Fitting a minibinder to an ArsR family regulator

How does a small helical protein hold on to a surface that mixes long, positively charged side chains with small polar groups and patches of hydrocarbon? Charges and hydrogen-bonding groups give up contact with water as an interface forms, so they need partners in return, while nonpolar groups need a close fit. Here that surface belongs to an ArsR family transcriptional regulator from Thioalkalivibrio nitratireducens, possibly a single domain of the protein.

Target sequence: MGDLERLRLLTMLQEGERCVGELVGEHEKLSTVSARLQALHRARLLHRRREARHIYYRLADEHVASLLNNALEHAAERLAPPLRPIPEDDSDELPETS

Starting binder, 91 residues: SFFDELVDYLVDKALGELDDEIKEVFTEEDREDLEDIAEDLAYNQANNYFDEAGEDGADDASDEIIERVAEALVPQLKEAIRDIIEEKLNQ

The predicted pose of the binder on its target:
């Protein structure tokens, strides 16, 4: 679980490389966010690098960015009530479109 | 280095404070994740500490500073261990 939170992290990284502190929200623990980043890194969705006093994360490649864009568009469709399109509405749960 | 020492200390301390039952659930990959989490904590917290404490750079940090930073971070690392375990139970 936590798929939405992992998606949020990927979205933030779509804007560019970030250190872990930049990815932590006001009411989040760094350890929790870092654990999510490690799961994404083990899944090969992120690259991690150390530079001076910072650890930076970035999206692994363009394929990941494309998957992210698809997921964001899908989530936006679910948040906007797509009342008719399943059916348009031709579902039996709702009046069949015609 | 200071960060390497802090990371080693954090991981050993957090795992040493847990029951062997919890350690049995941890795989080598989980340990690698925990080490990276500890490193994220160390780098983030040490920078904040140096800004507040006015210490000379990280390479000159004393054992006292390592212990102070570690004391602040161990509870968070133990929560990260719990998160890893919860994720495994949901598999």
């Amino acid at each position: 679980m936590g798929d939405l939170e992992r998606l949020r992290l990927l979205t933030m990284l779509q804007e560019g490389e970030r250190c872990v502190g930049e990815l932590v929200g006001e009411h989040e623990k760094l350890s929790t966010v870092s654990a999510r980043l490690q799961a994404l890194h083990r899944a090969r969705l992120l690259h991690r690098r150390r530079e001076a006093r910072h650890i930076y994360y970035r999206l692994a490649d363009e394929h990941v960015a494309s998957l992210l864009n698809n997921a964001l568009e899908h989530a936006a469709e679910r948040l906007a009530p797509p009342l008719r399109p399943i059916p348009e509405d031709d579902s039996d749960e709702l009046p069949e479109t015609s | 280095s200071f960060f390497d020492e802090l990371v080693d200390y954090l991981v050993d301390k957090a795992l040493g404070e847990l029951d062997d039952e919890i350690k049995e659930v941890f795989t080598e990959e989980d340990r690698e994740d925990l080490e990276d989490i500890a490193e994220d904590l160390a780098y983030n917290q040490a920078n904040n500490y140096f800004d507040e404490a006015g210490e000379d750079g990280a390479d000159d940090a004393s054992d006292e500073i390592i212990e102070r930073v570690a004391e602040a971070l161990v509870p968070q690392l133990k929560e990260a261990i719990r998160d890893i375990i919860e994720e495994k139970l949901n598999q």

All structures and binding effects described here are inferred by computation, not observed in experiments.

The site includes V20, L30, S31, S34, A35, Q38, H41 and R42 in the target's helices, R48, R50, H54, I55 and Y57 in its strands, and K29 and R53 in its loops. The binder lays its second helix across this surface, with further contacts from its first and fourth helices. Each step mutates the reference, meaning the best design so far, and compares the result with it. The starting binder is the first reference.

The first step is I37Y. In this binder, it is predicted to reduce binding sharply. The binder's I37, on the second helix, rests against the target's S31, S34, A35 and Q38, whereas the tyrosine variant cannot be placed on the target with confidence. A plausible reading is that the target helix lies too close to accommodate a long aromatic side chain. Isoleucine stays.

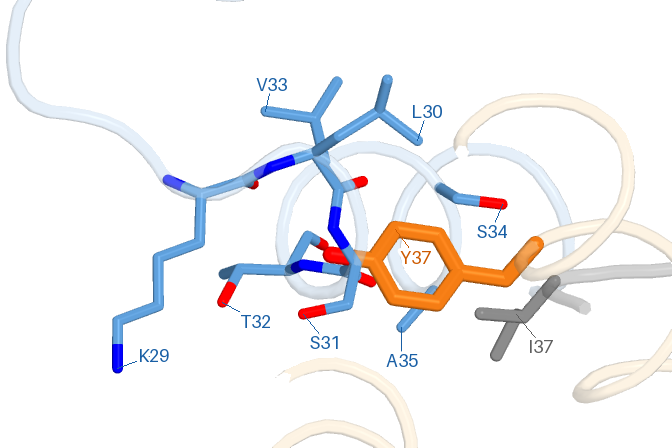
I37Y overlaid on the earlier design's pose near target S31, S34 and A35, with the old side chain gray, the new one orange and target residues blue. Here and below, any dashes link polar atoms that lie close in one sampled model; the text counts only contacts that most of the models share.

Introduced into the reference, D40E produces a large predicted loss in binding. The binder's D40, one helical turn along, touches the target's V20, hydrogen bonds to S34, Q38 and Y57, and forms a salt bridge with R48. With glutamate, no reliable complex emerges. The charge is unchanged, so the likely problem is reach: an extra methylene would displace the carboxylate from partners that surround it closely. The mutation is dropped.

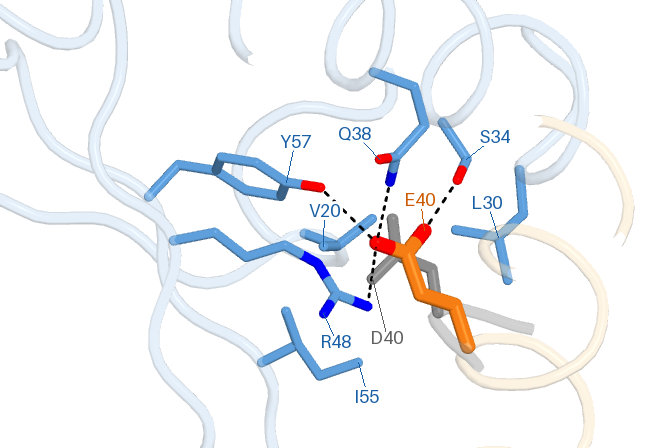
D40E with target V20, S34, Q38, R48 and Y57.

When D36F/E87R is introduced, the complex is predicted to be tighter. The binder's D36, on the second helix, lies against the target's Q38 and R48 and forms a salt bridge with the latter. Phenylalanine gives up that bridge but keeps the backbone hydrogen bond to R48 and extends its packing to the target's L37, H41 and Y57. On the binder's fourth helix, E87 only grazes the target's R6, and arginine finds no lasting partner. The broader packing may explain the gain, though the two mutations are not tested apart. Both enter the reference.

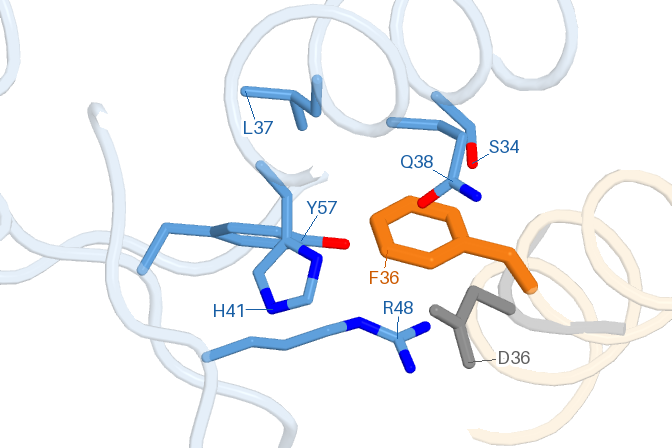
D36F with target L37, Q38, H41, R48 and Y57.

With I37V, predicted affinity stays about level with the reference. Valine still meets the target's S31 and S34 but no longer reaches A35. It keeps the branched, nonpolar shape of isoleucine while shedding one carbon, which suggests that this spot tolerates a little less bulk more readily than a lot more. The reference keeps I37.

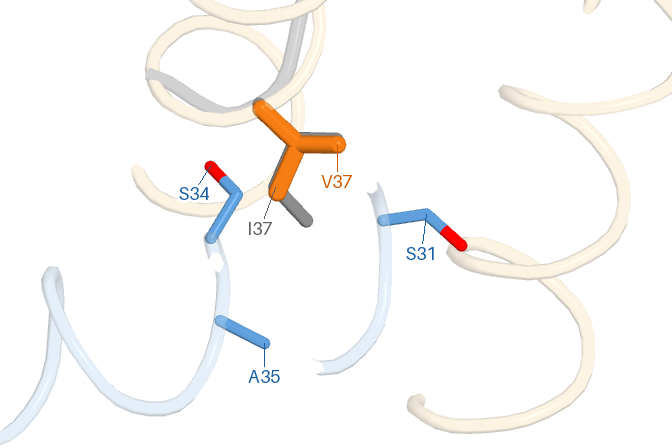
I37V with target S31, S34 and A35.

In this model, E39R/D40N appears to leave the binder much worse at binding the target. The binder's E39, on the second helix, forms salt bridges with the target's R48 and R50. Arginine removes them and brings its own positive charge close to R50. Asparagine at binder position 40 preserves the hydrogen bonds to the target's S34 and Y57 but cannot form the salt bridge to R48. The pair thus strips negative charge from beside the target's strand arginines, a likely cause of the loss, though the share of each mutation is unknown. Neither is kept.

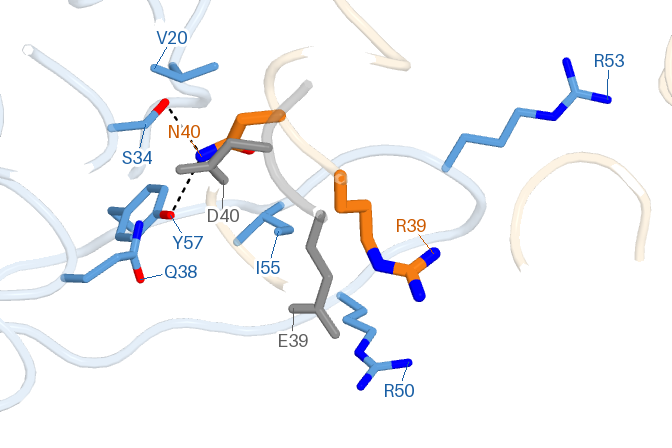
E39R/D40N with target V20, S34, R50, I55 and Y57.

In this binder, E55D is not expected to alter binding appreciably. The binder's E55 sits on the third helix and only brushes the target's R53, and the shorter aspartate makes no persistent contact. Trimming such a marginal interaction while conserving the charge seems to cost little. The reference is unchanged.

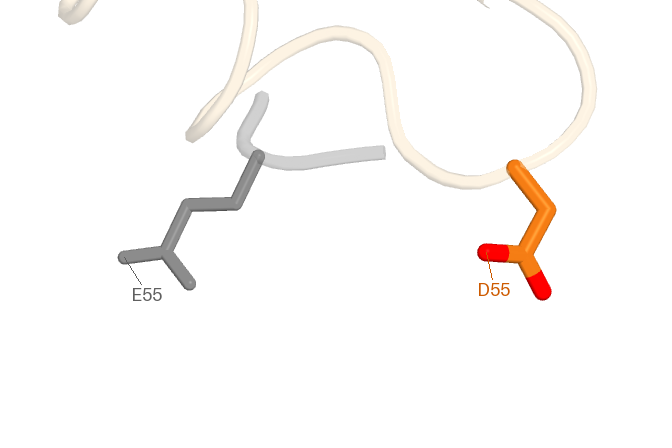
E55D, with the old binder overlaid on the new pose and no target residue near enough to draw.

Introduced into the reference, Y43K produces no net change in predicted binding. The binder's Y43, on the second helix, lies across the target's R50, R53, H54 and I55. Lysine retains contact with R53 and H54 and donates a hydrogen bond to the backbone of the target's E51. Elsewhere, the binder's D30 and D33 gain salt bridges to the target's R42 and R48, respectively, while its E29 loses one to R42. These exchanges may roughly cancel. Tyrosine is retained.

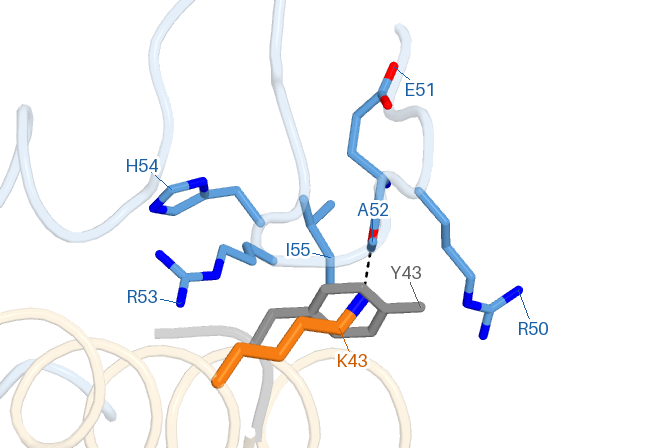
Y43K with target R50, E51, R53, H54 and I55.

When E17N is introduced, the modelled complex is tighter. Position 17 lies on the binder's first helix, and neither glutamate nor asparagine holds any contact with the target there. Small shifts appear elsewhere: the binder's E29 gains a backbone hydrogen bond to the target's R42, its L41 reaches the target's S31, and its Y43 hydrogen bonds to the target's R50, while its N44 leaves the target's V20. The contacts do not reveal how a distant mutation brings this about. E17N joins the reference.

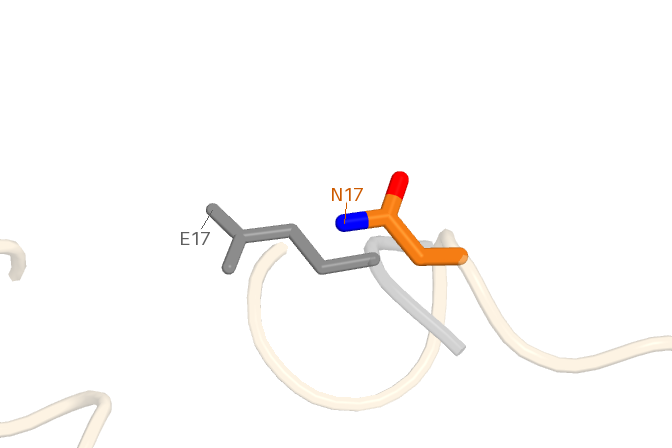
E17N, with the old binder overlaid on the new pose and no target residue near enough to draw.

For Q76L, predicted affinity is diminished versus the reference. The binder's Q76 reaches from the fourth helix to hydrogen bond with the backbone of the target's S31. Leucine has no polar group to offer and makes only glancing contact with that serine. Contacts around the target's Q38 also rearrange, but the missing hydrogen bond is the simplest explanation. Glutamine stays.

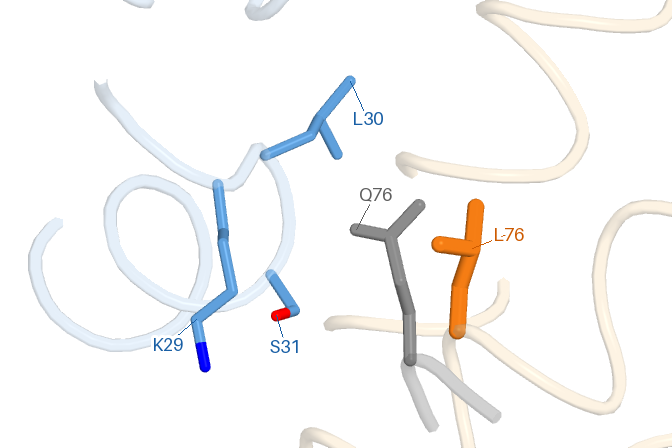
Q76L with target K29, L30 and S31.

In this model, F36D/D83E appears to leave the binder worse at binding the target. Restoring aspartate at binder position 36 brings back the salt bridge with the target's R48, and on the fourth helix E83 gains a hydrogen bond to the target's T32 that D83 lacks. However, the binder's L41 and Q76 both lose contact with the target's S31. Either mutation could be responsible, and the result shows that new polar contacts need not add up to a predicted gain. The pair is set aside.

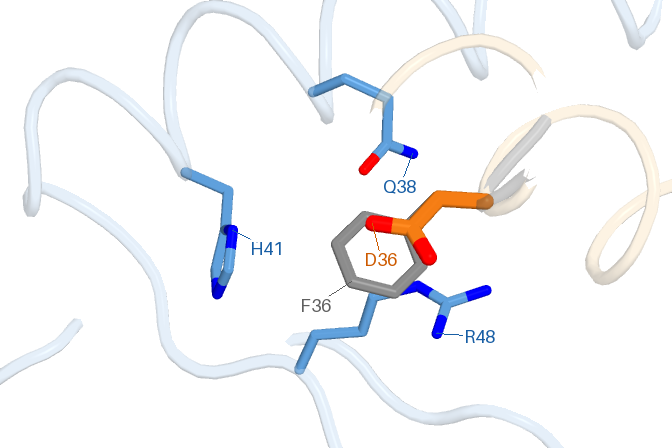
F36D with target Q38, H41 and R48.

In this binder, E79R is predicted to reduce binding. The binder's E79, on the fourth helix, lies alongside the target's loop residue K29 and forms a salt bridge with it. Arginine instead puts a positive charge next to that lysine. With no other mutation involved, exchanging attraction for repulsion is the natural interpretation. E79 is retained.

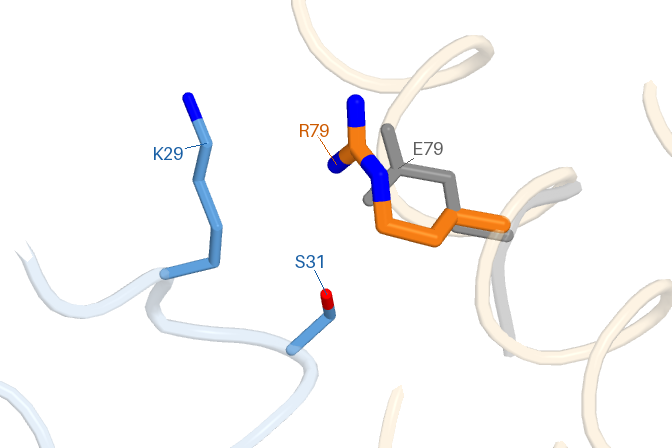
E79R with target K29 and S31.

Introduced into the reference, F50E/Q76L produces a loss in computed binding. On the binder's second helix, F50 leans on the target's R53, and glutamate does the same without forming a salt bridge. Leucine at binder position 76 again forfeits the hydrogen bond to the backbone of the target's S31. Since Q76L is unfavorable alone, it may account for this result, leaving the effect of F50E unresolved. Neither is carried forward.

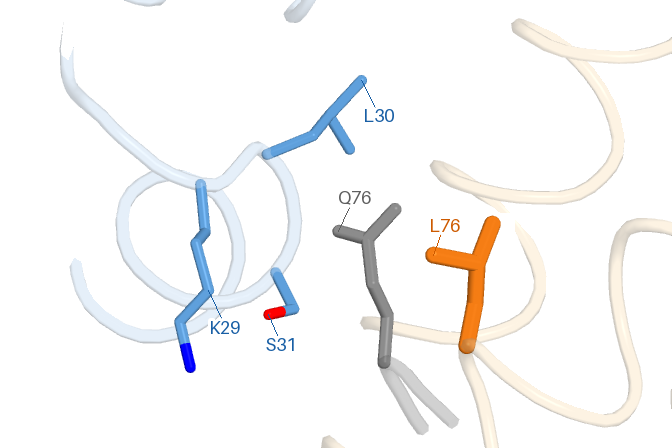
Q76L with target K29, L30 and S31.

When E32Y/I37R is introduced, the complex is predicted to be far weaker. In the reference, the binder's E32 on the second helix forms a salt bridge with the target's R42, and its I37 fits against the target's S31, S34 and A35. The variant has no dependable binding orientation, so new contacts cannot be assigned. Crowding by a long arginine would agree with the I37Y result, but removing the acid at position 32 may also contribute. The reference stands.

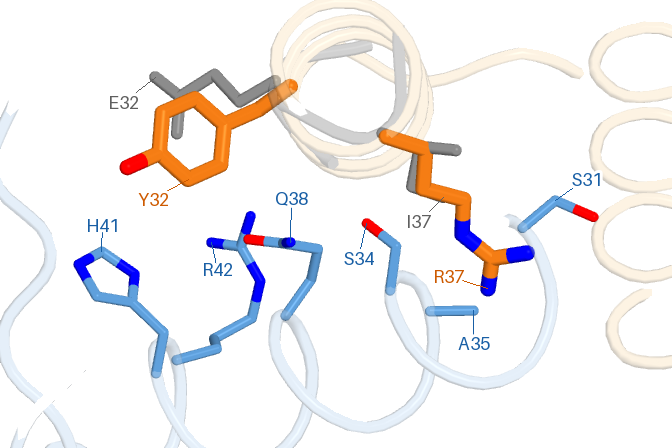
E32Y/I37R overlaid on the earlier design's pose, with target S31, S34, A35 and R42.

With F36N/D59E, predicted affinity improves over the reference. By now the binder's F36 packs mainly against the target's Q38 and R48. Asparagine maintains that packing and the backbone hydrogen bond to R48, and its amide adds hydrogen bonds to both residues. Position 59, on the binder's third helix, stays clear of the target with either acid. The amide is therefore the likelier source of the gain, although it is not isolated and salt bridges elsewhere also shift. Both mutations enter the reference.

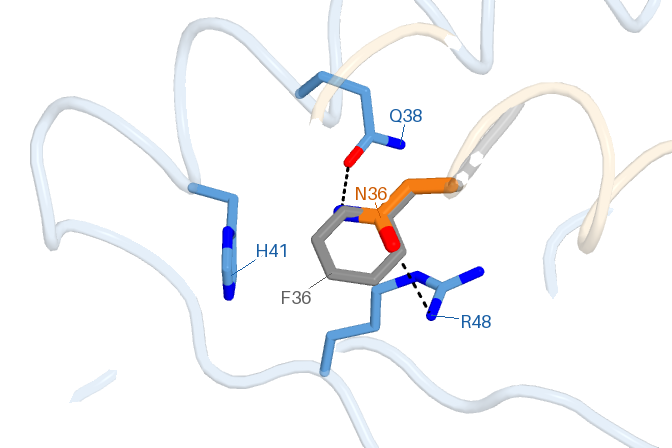
F36N with target Q38, H41 and R48.

In this model, L41A appears to leave the binder much worse at binding the target. The binder's L41, on the second helix, covers the target's L30 and S31, and with alanine the placement of the binder becomes uncertain. A methyl group is probably too short to maintain this nonpolar contact, and it may also support the binder's own fold less well. Leucine stays.

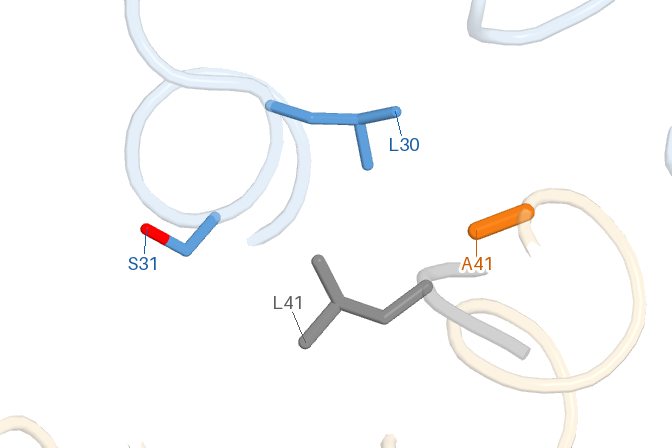
L41A overlaid on the earlier design's pose, with target L30 and S31.

In this binder, I37V/N44F is predicted to reduce binding greatly. Valine at binder position 37 keeps contact with the target's S34 but lets go of A35 and Q38. Further along the second helix, N44 touches the target's L30, and phenylalanine reaches both L30 and G21. Because I37V alone is roughly neutral in an earlier reference, suspicion falls on the bulky ring, though the background differs and the two may act together. Neither is adopted.

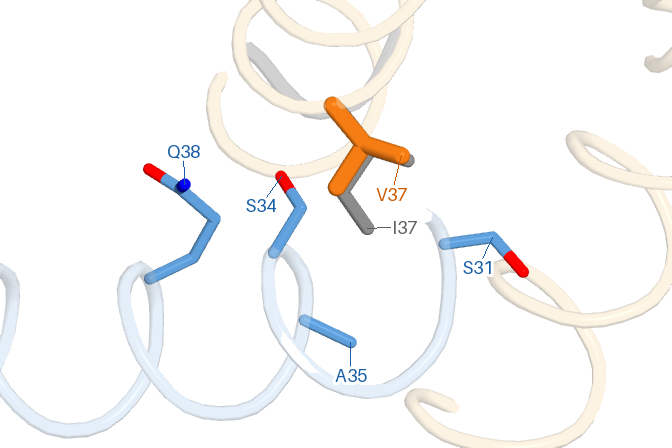
I37V with target S31, S34, A35 and Q38.

The best design overall is the reference that emerges from F36N/D59E. It differs from the start by E17N/D36N/D59E/E87R, has a confidently modelled interface, and is predicted to bind far better than the starting binder.

Final sequence: SFFDELVDYLVDKALGNLDDEIKEVFTEEDREDLENIAEDLAYNQANNYFDEAGEDGAEDASDEIIERVAEALVPQLKEAIRDIIERKLNQ

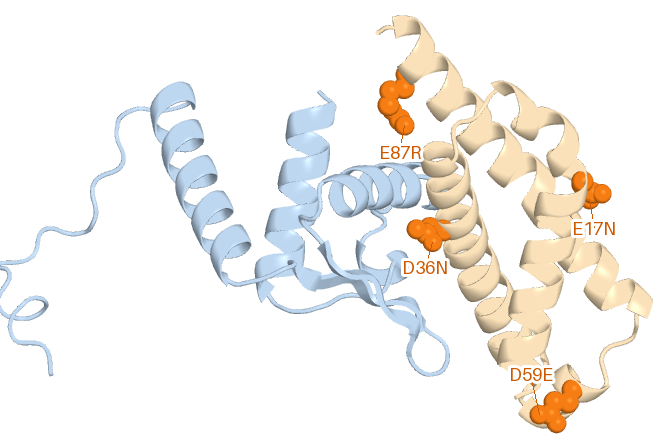
The final complex, with the target pale blue, the binder pale orange and side chains that differ from the start as orange spheres.

Against this target, the predictions favor an interface carried by the binder's second helix, with closely sized side chains at its center. Binder position 37 suits isoleucine or valine against the target helix around S34, position 41 suits leucine against the target's L30 and S31, and position 40 suits aspartate among the target's S34, R48 and Y57. At binder position 36, designs with a neutral side chain fare better than those with aspartate, and the best has asparagine hydrogen bonding to the target's Q38 and R48, though these comparisons all include a second mutation.

Around this center, the predictions favor acids facing the target's positive charges: binder E39 toward R48 and R50, and binder E79 toward K29. The binder's E29, D30 and D33 also pair with the target's R42, but are untested. Glutamine is preferred to leucine at binder position 76, although its hydrogen bond is not a steady feature of the final model, while position 43 accepts tyrosine or lysine. The changes to avoid are large side chains at binder position 37 and possibly 44, a longer acid at 40, truncation to alanine at 41, and positive charge at 79 and probably 39.